Nanobody recognition of hydrogenase maturation factor HybG

The target is the hydrogenase maturation factor HybG: MCIAWPMRLLEILPDHYGVAELDGVRRRVGLRLLSEVKVGDYVLVHAGYAIEKIDSAEAVTQLEILAELKAGVVKRA

The starting nanobody, numbered sequentially rather than by an antibody scheme, is: QVQLQESGGGLVQPGGSLRLSCAASGDTSNIVAMGWYRQAPGHQRELVAVKIIGRPPRYTESVKGRFTISRDNARKMVYLQMNSLKPEDTAVYYCNAAALISIGGILILRAYWGQGTQVTVSS

Co-folded model of the target and the binder:
């Protein structure tokens, strides 16, 4: 079961790609599934592709909750 | 598709108590976490407390032992009991809910926010 992660779009590249960031780590992501994005947008990323544009308030909150979920799982393992 | 409405903010003296309430409406069945954030002027919004279904509540360090998050599933409510309030607790407090939805076999965590309620701790 995979979770899509919010990432902030830093750069739009040719051929429907972009550079997105999570926690200071940059990753290349495919943008072909989205119709309109701009630098500064947050996008949900799954399997190297952006699947949905989300607003920044949702992204920040989602990241904080997901971090708490991962921390809880790690501590129990 | 989730609407959150906060209440219970106000002005209180240091050492006082307040209880914040948040009513959730709409498609609430997939909510997996509810929580409270706060934002003081000139500061970033910060997590205060979060309750994830099936897990103990978590609190930011500065409020541990003073604040308690609780949930009433029957009334679709979440509460924040704030005791021993300090001037540094002054902020707008926001209710937050996270819903886990599945689209095409992919789990997406979608968050919702209330409008905020002001808490002011001042003599």
């Amino acid at each position: 079961m995979c979770i899509a992660w919010p990432m902030r779009l830093l750069e739009i590249l040719p051929d429907h790609y972009g550079v997105a960031e999570l926690d200071g780590v940059r990753r290349r992501v495919g943008l072909r599934l989205l119709s309109e994005v701009k630098v500064g947008d947050y996008v949900l990323v799954h399997a190297g592709y952006a699947i949905e544009k989300i607003d920044s308030a949702e992204a920040v909150t989602q990241l904080e909750i997901l971090a708490e979920l991962k921390a809880g799982v790690v501590k129990r393992a | 598709q989730v609407q959150l409405q906060e209440s219970g903010g106000g002005l209180v003296q240091p050492g006082g108590s307040l209880r914040l309430s948040c009513a959730a409406s709409g498609d609430t069945s997939n909510i997996v976490a509810m929580g409270w954030y706060r934002q003081a002027p000139g500061h970033q919004r910060e997590l205060v407390a979060v309750k994830i279904i099936g897990r103990p509540p978590r609190y930011t360090e500065s409020v541990k032992g003073r604040f308690t998050i609780s949930r009433d599933n029957a009334r679709k409510m979440v509460y924040l009991q704030m005791n021993s309030l300090k001037p540094e607790d002054t902020a707008v407090y926001y209710c937050n809910a996270a819903a886990l939805i599945s689209i095409g076999g992919i789990l997406i965590l979608r968050a919702y926010w209330g409008q905020g309620t002001q808490v002011t701790v001042s003599s």

All structures and outcomes here are computed rather than measured, and real binding may differ.

The first round applies N96P + I108M to CDR3 of the starting nanobody, which serves as the parent sequence until a variant improves on it. Owing to these replacements, the predicted complex weakens. Neither version has a reliable placement on the target, so contacts cannot explain the loss. Proline removes a backbone hydrogen bond donor and may disturb the base of the loop, but its effect is not isolated. Both replacements are dropped.

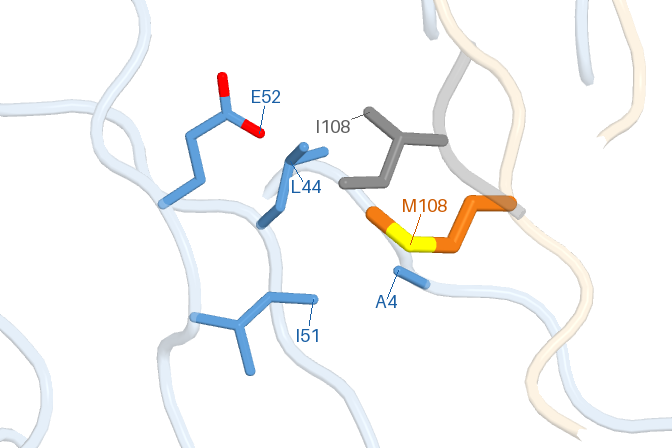
Binder replacement I108M is shown with the old side chain in gray, the new one in orange, and target A4, L44, I51 and E52 in blue. In every panel, a dashed line is a polar contact in that particular model; the text counts only contacts that most of the models share.

With A111H introduced in CDR3, the predicted affinity holds about steady. The variant does settle into a defined position, with histidine against the target's helical residues E58, T61 and Q62. A side chain larger than alanine can evidently reach this helix, although this polar ring brings no clear benefit. The parent sequence is unchanged.

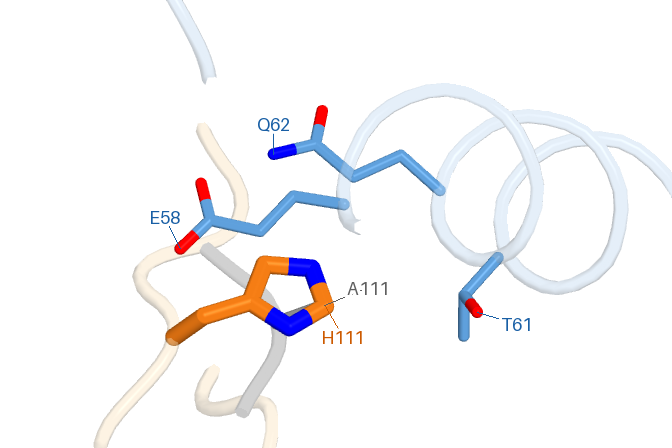
Binder replacement A111H is shown with target E58, T61 and Q62.

In the model, L107W + L109D appears to leave the nanobody worse at binding the target. Two CDR3 leucines give way to a bulky ring and a negative charge. The binding geometry is uncertain both before and after, so the loss cannot be traced to a contact or to either replacement. Neither is kept.

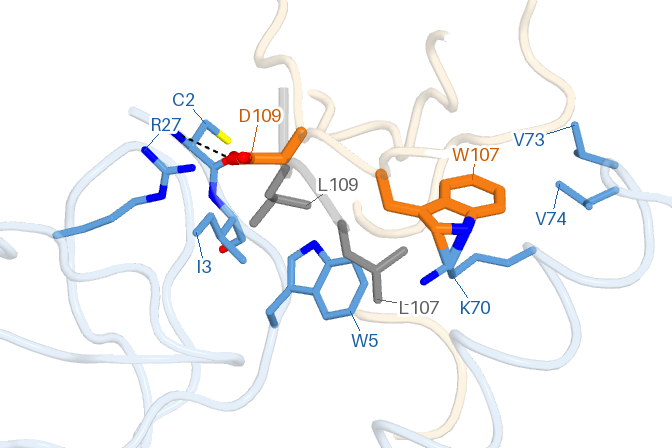
Binder replacements L107W + L109D are shown with the old binder laid onto the new pose, near target C2, I3, W5, R27, K70, V73 and V74.

Owing to S102L + L107N, both in CDR3, the modelled complex strengthens. The binder now has a defined position, in which N107 rests against target M1 and I3 and forms backbone-to-backbone hydrogen bonds with target C2 and A4, much as neighboring strands do. Binder L102 makes no lasting contact. Backbone pairing does not require asparagine, and the round does not show which replacement helps. Both enter the parent sequence.

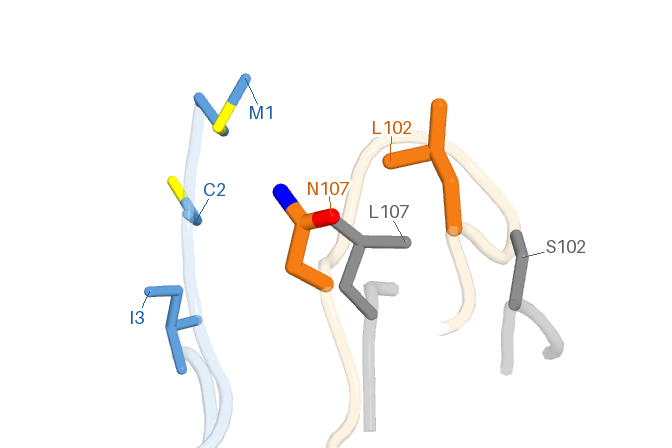
Binder replacements S102L + L107N are shown with target M1, C2 and I3.

With R55T introduced in CDR2, the expected affinity falls. In the parent sequence, R55 forms a salt bridge with target E68, whereas the variant can no longer be placed reliably. Threonine is short and uncharged, and probably cannot reach the glutamate to hold this loop against the helix. Arginine stays.

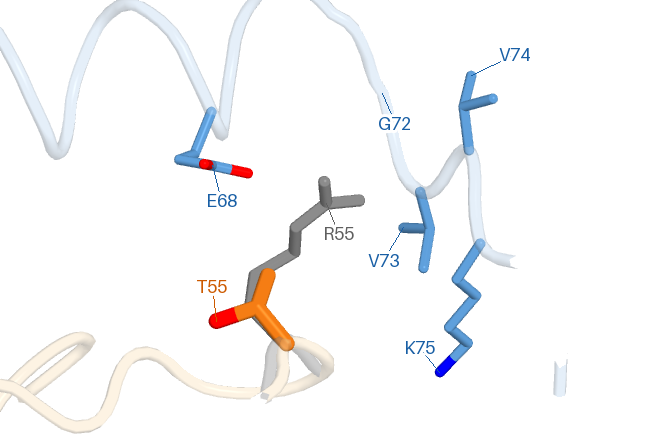
Binder replacement R55T is shown with the variant laid onto the earlier design's pose, near target E68, G72, V73, V74 and K75.

In the model, A111L appears to leave the nanobody far better at binding. The CDR3 alanine meets only target E58, while leucine also covers T61 and Q62. Elsewhere, binder I52 gains contact with target L69, and binder Y37 loses a hydrogen bond to target T61. Histidine reaches the same helical residues without benefit, albeit in an earlier parent sequence, which suggests that their carbon-rich portions prefer an aliphatic partner. A111L is carried forward.

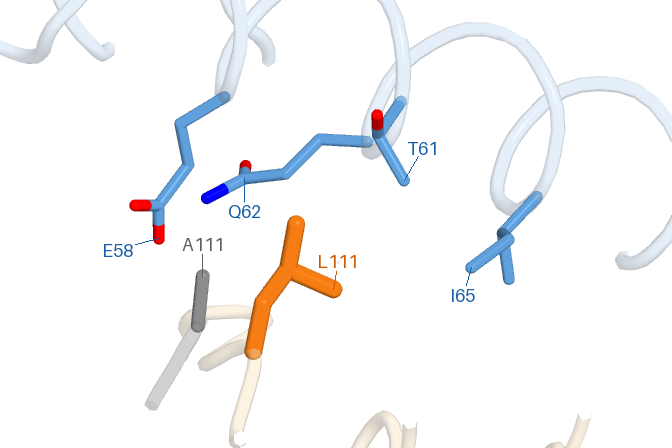
Binder replacement A111L is shown with target E58, T61, Q62 and I65.

Owing to N107S + L109I in CDR3, the predicted complex weakens greatly. Serine preserves the backbone pairing but loses asparagine's additional hydrogen bond to the backbone of target C2. Isoleucine still meets target Q62 and L66 but no longer I65, perhaps because it branches closer to the backbone than leucine. New contacts from binder Y37 to target E64 and binder W113 to target T61 do not compensate. Either replacement could be responsible, and both are discarded.

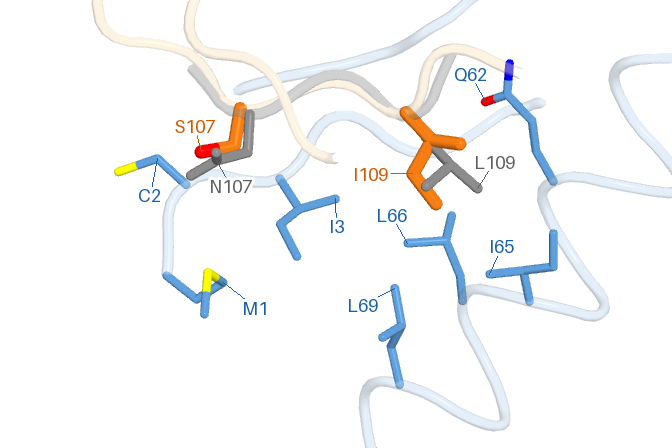
Binder replacements N107S + L109I are shown with target M1, C2, I3, Q62, I65, L66 and L69.

With N107L introduced, restoring the original CDR3 residue, the computed affinity rises. Leucine retains the backbone pairing with target C2 and A4 and the contact with I3, so asparagine's extra hydrogen bond appears dispensable. Binder L102 now reaches target M1, while binder I106 loses touch with target A4. A hydrophobic side chain plausibly suits this largely nonpolar end of the target better than an amide. Leucine rejoins the parent sequence.

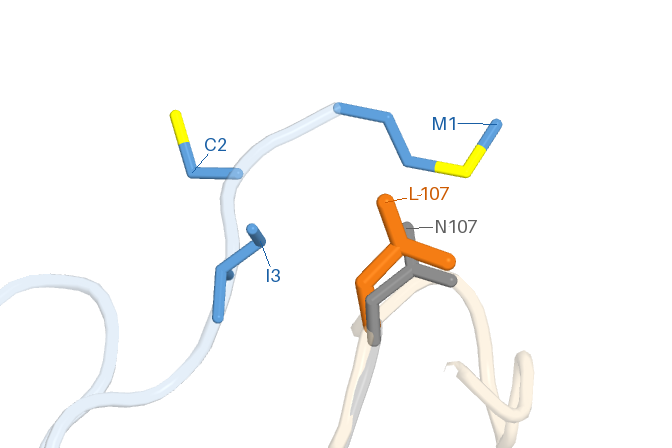
Binder replacement N107L is shown with target M1, C2 and I3.

In the model, G54S + R110L appears to leave the nanobody far worse at binding. In CDR2, the backbone hydrogen bond from G54 to target R76 disappears, as does the CDR3 salt bridge from R110 to target E52. Neither new residue keeps a consistent contact. Leucine cannot offset the glutamate's charge, which is a plausible cost, but the two effects are not separated. The parent sequence stands.

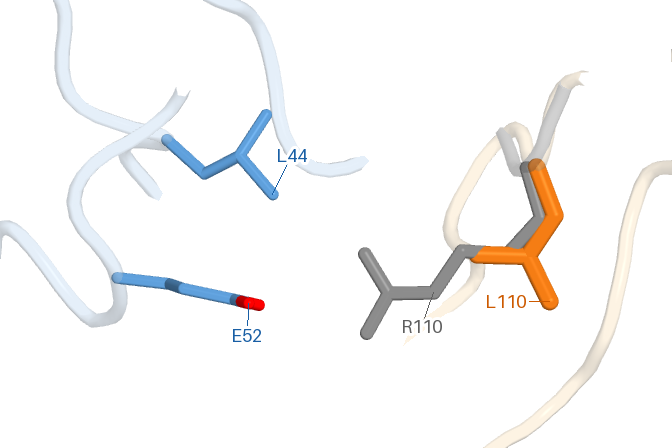
Binder replacement R110L is shown with target L44 and E52.

After I31V in CDR1, the predicted complex stays about as strong as before. Neither isoleucine nor valine engages the target steadily, so trimming a carbon here presumably leaves the interface undisturbed. The replacement is not adopted.

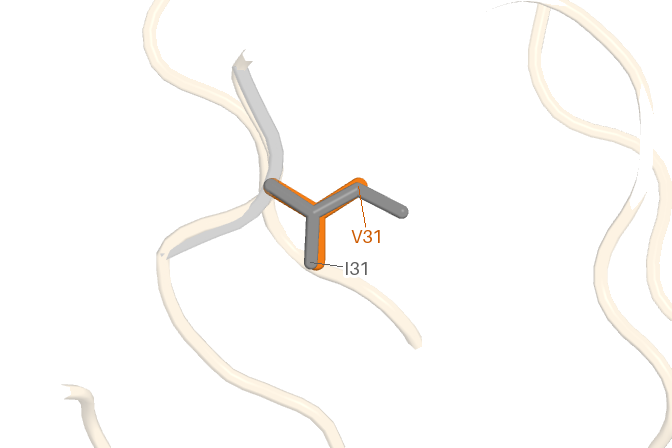
Binder replacement I31V is shown with no target residue close enough to be drawn.

With I52F introduced in CDR2, the modelled affinity is essentially unchanged. Phenylalanine lies against target I65, E68 and L69, just as isoleucine does. Binder R55 adds a hydrogen bond to the backbone of target E68, and binder R58 also comes against that glutamate, without net benefit. This helical patch seems to accept either hydrophobic shape. The parent sequence keeps I52.

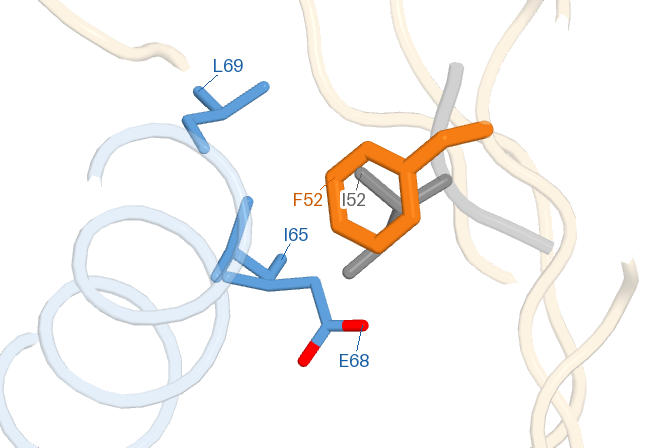
Binder replacement I52F is shown with target I65, E68 and L69.

In the model, L107Y appears to leave the nanobody no better or worse at binding. Tyrosine maintains the CDR3 backbone pairing and the contact with target I3. It also reaches target M1, but binder L102 loses its own contact there, so one side chain may simply be standing in for another. L107 is retained.

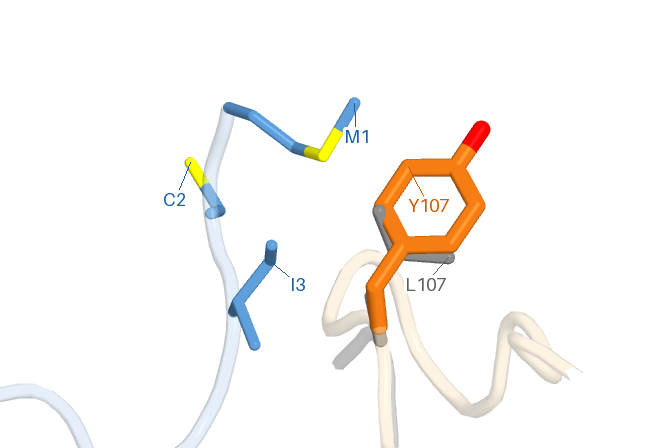
Binder replacement L107Y is shown with target M1, C2 and I3.

Owing to I106R + L109I in CDR3, the computed complex weakens sharply. In the parent sequence, I106 sits against target H46 and I51, and L109 against target Q62, I65 and L66. The variant has no dependable placement at all. Arginine may be hard to bury against those strand residues, but L109I has now featured in two large losses and is also suspect. Neither is carried forward.

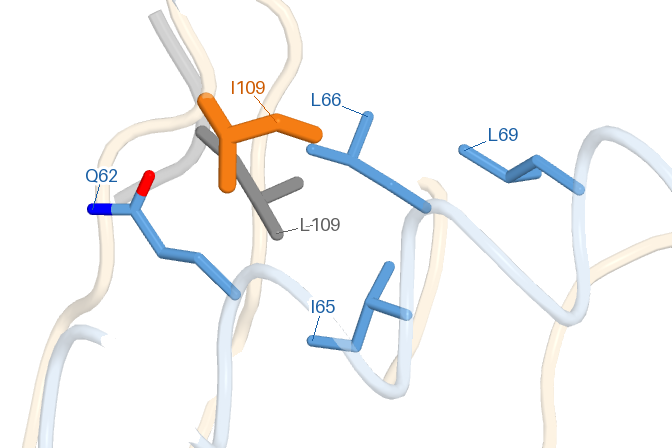
Binder replacement L109I is shown with target Q62, I65, L66 and L69.

With G54Q + R55H introduced in CDR2, the predicted affinity stays roughly level. Glutamine only grazes target R76, and glycine's backbone hydrogen bond is lost. Histidine exchanges the salt bridge for a hydrogen bond to target E68 and lies against E68 and G72. Set beside R55T, this suggests that reaching the glutamate with a polar group matters more than a full charge. It also hints that R110L is the costlier half of G54S + R110L, although paired replacements can mask each other. The parent sequence is unchanged.

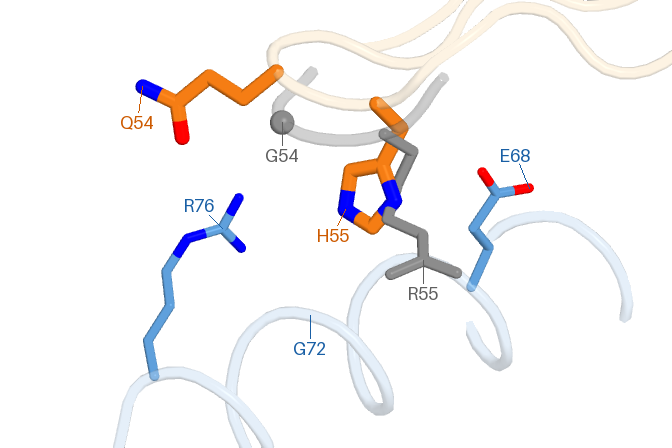
Binder replacements G54Q + R55H are shown with target E68, G72 and R76.

In the model, I52L + L111V appears to leave the nanobody much worse at binding. Leucine in CDR2 loses target I65, and the shorter valine in CDR3 loses target Q62. Binder R55 also stops lying against target E68, though binder R58 moves in and binder Y37 gains a hydrogen bond to target E64. Thinner coverage of the helix is a likely cause, with each replacement's share unknown. Both are rejected.

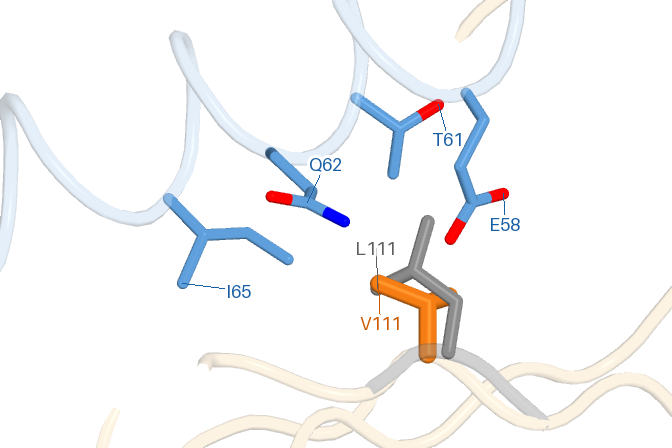
Binder replacement L111V is shown with target E58, T61, Q62 and I65.

Owing to P57I + L109M, the predicted complex strengthens. CDR2 position 57 has no persistent target contact before or after. In CDR3, methionine keeps leucine's backbone hydrogen bond to target Q62 and its contacts with Q62, I65 and L66. Binder I108 gains target I51, while binder A98 loses target I65. These small shifts do not clearly explain the gain: flexible methionine may fit better, or removing proline may relax CDR2. Both replacements join the parent sequence.

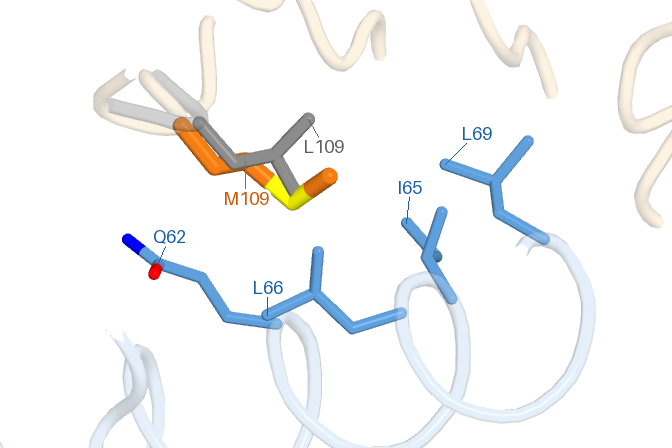
Binder replacement L109M is shown with target Q62, I65, L66 and L69.

With L100V introduced in CDR3, the expected affinity holds about steady. Leucine only brushes target I3 and L69, whereas valine sits more firmly against I3. Meanwhile, binder L107 loses its backbone hydrogen bond with target C2, so gain and loss may cancel. The replacement is not kept.

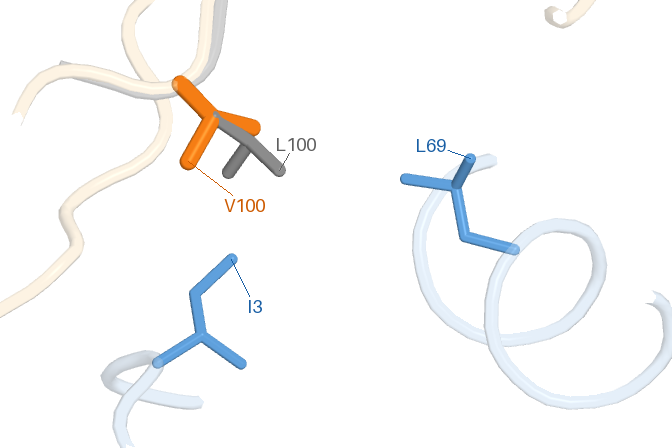
Binder replacement L100V is shown with target I3 and L69.

The best design overall carries P57I + S102L + L109M + A111L. It has a confidently modelled interface and is predicted to bind far better than the starting nanobody. Its sequence is: QVQLQESGGGLVQPGGSLRLSCAASGDTSNIVAMGWYRQAPGHQRELVAVKIIGRPIRYTESVKGRFTISRDNARKMVYLQMNSLKPEDTAVYYCNAAALILIGGILIMRLYWGQGTQVTVSS

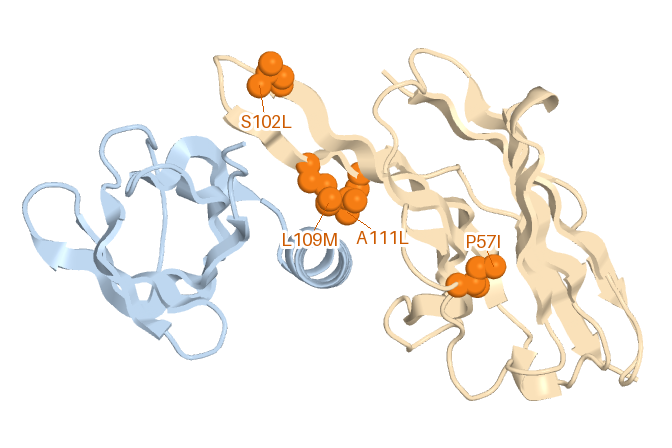
The whole final complex is shown with the target in pale blue, the binder in pale orange, and the side chains that differ from the start as orange spheres.

The predictions favor a binder that covers the target's helical face from E58 to L69 with hydrophobic side chains of sufficient reach. The clearest case is leucine at binder position 111, spanning target E58, T61 and Q62. Binder position 52 takes isoleucine or phenylalanine against target I65, E68 and L69. At binder position 109, methionine or leucine covers target Q62, I65 and L66, with methionine's advantage seen only alongside P57I.

They also favor CDR3 backbone pairing with target C2 and A4, with leucine or tyrosine at binder position 107, and the retention of nonpolar binder I106 and I108 against target I51. Among polar contacts, binder position 55 appears to need a side chain that reaches target E68, such as arginine or possibly histidine, and binder R110 is best left paired with target E52.

The predictions argue directly against threonine at binder position 55. On the weaker evidence of paired replacements, they also discourage proline at binder position 96, charges at 106 or 109, loss of the arginine at 110, and the seemingly conservative I52L, L109I and L111V, each of which gives up part of its contact with the target helix.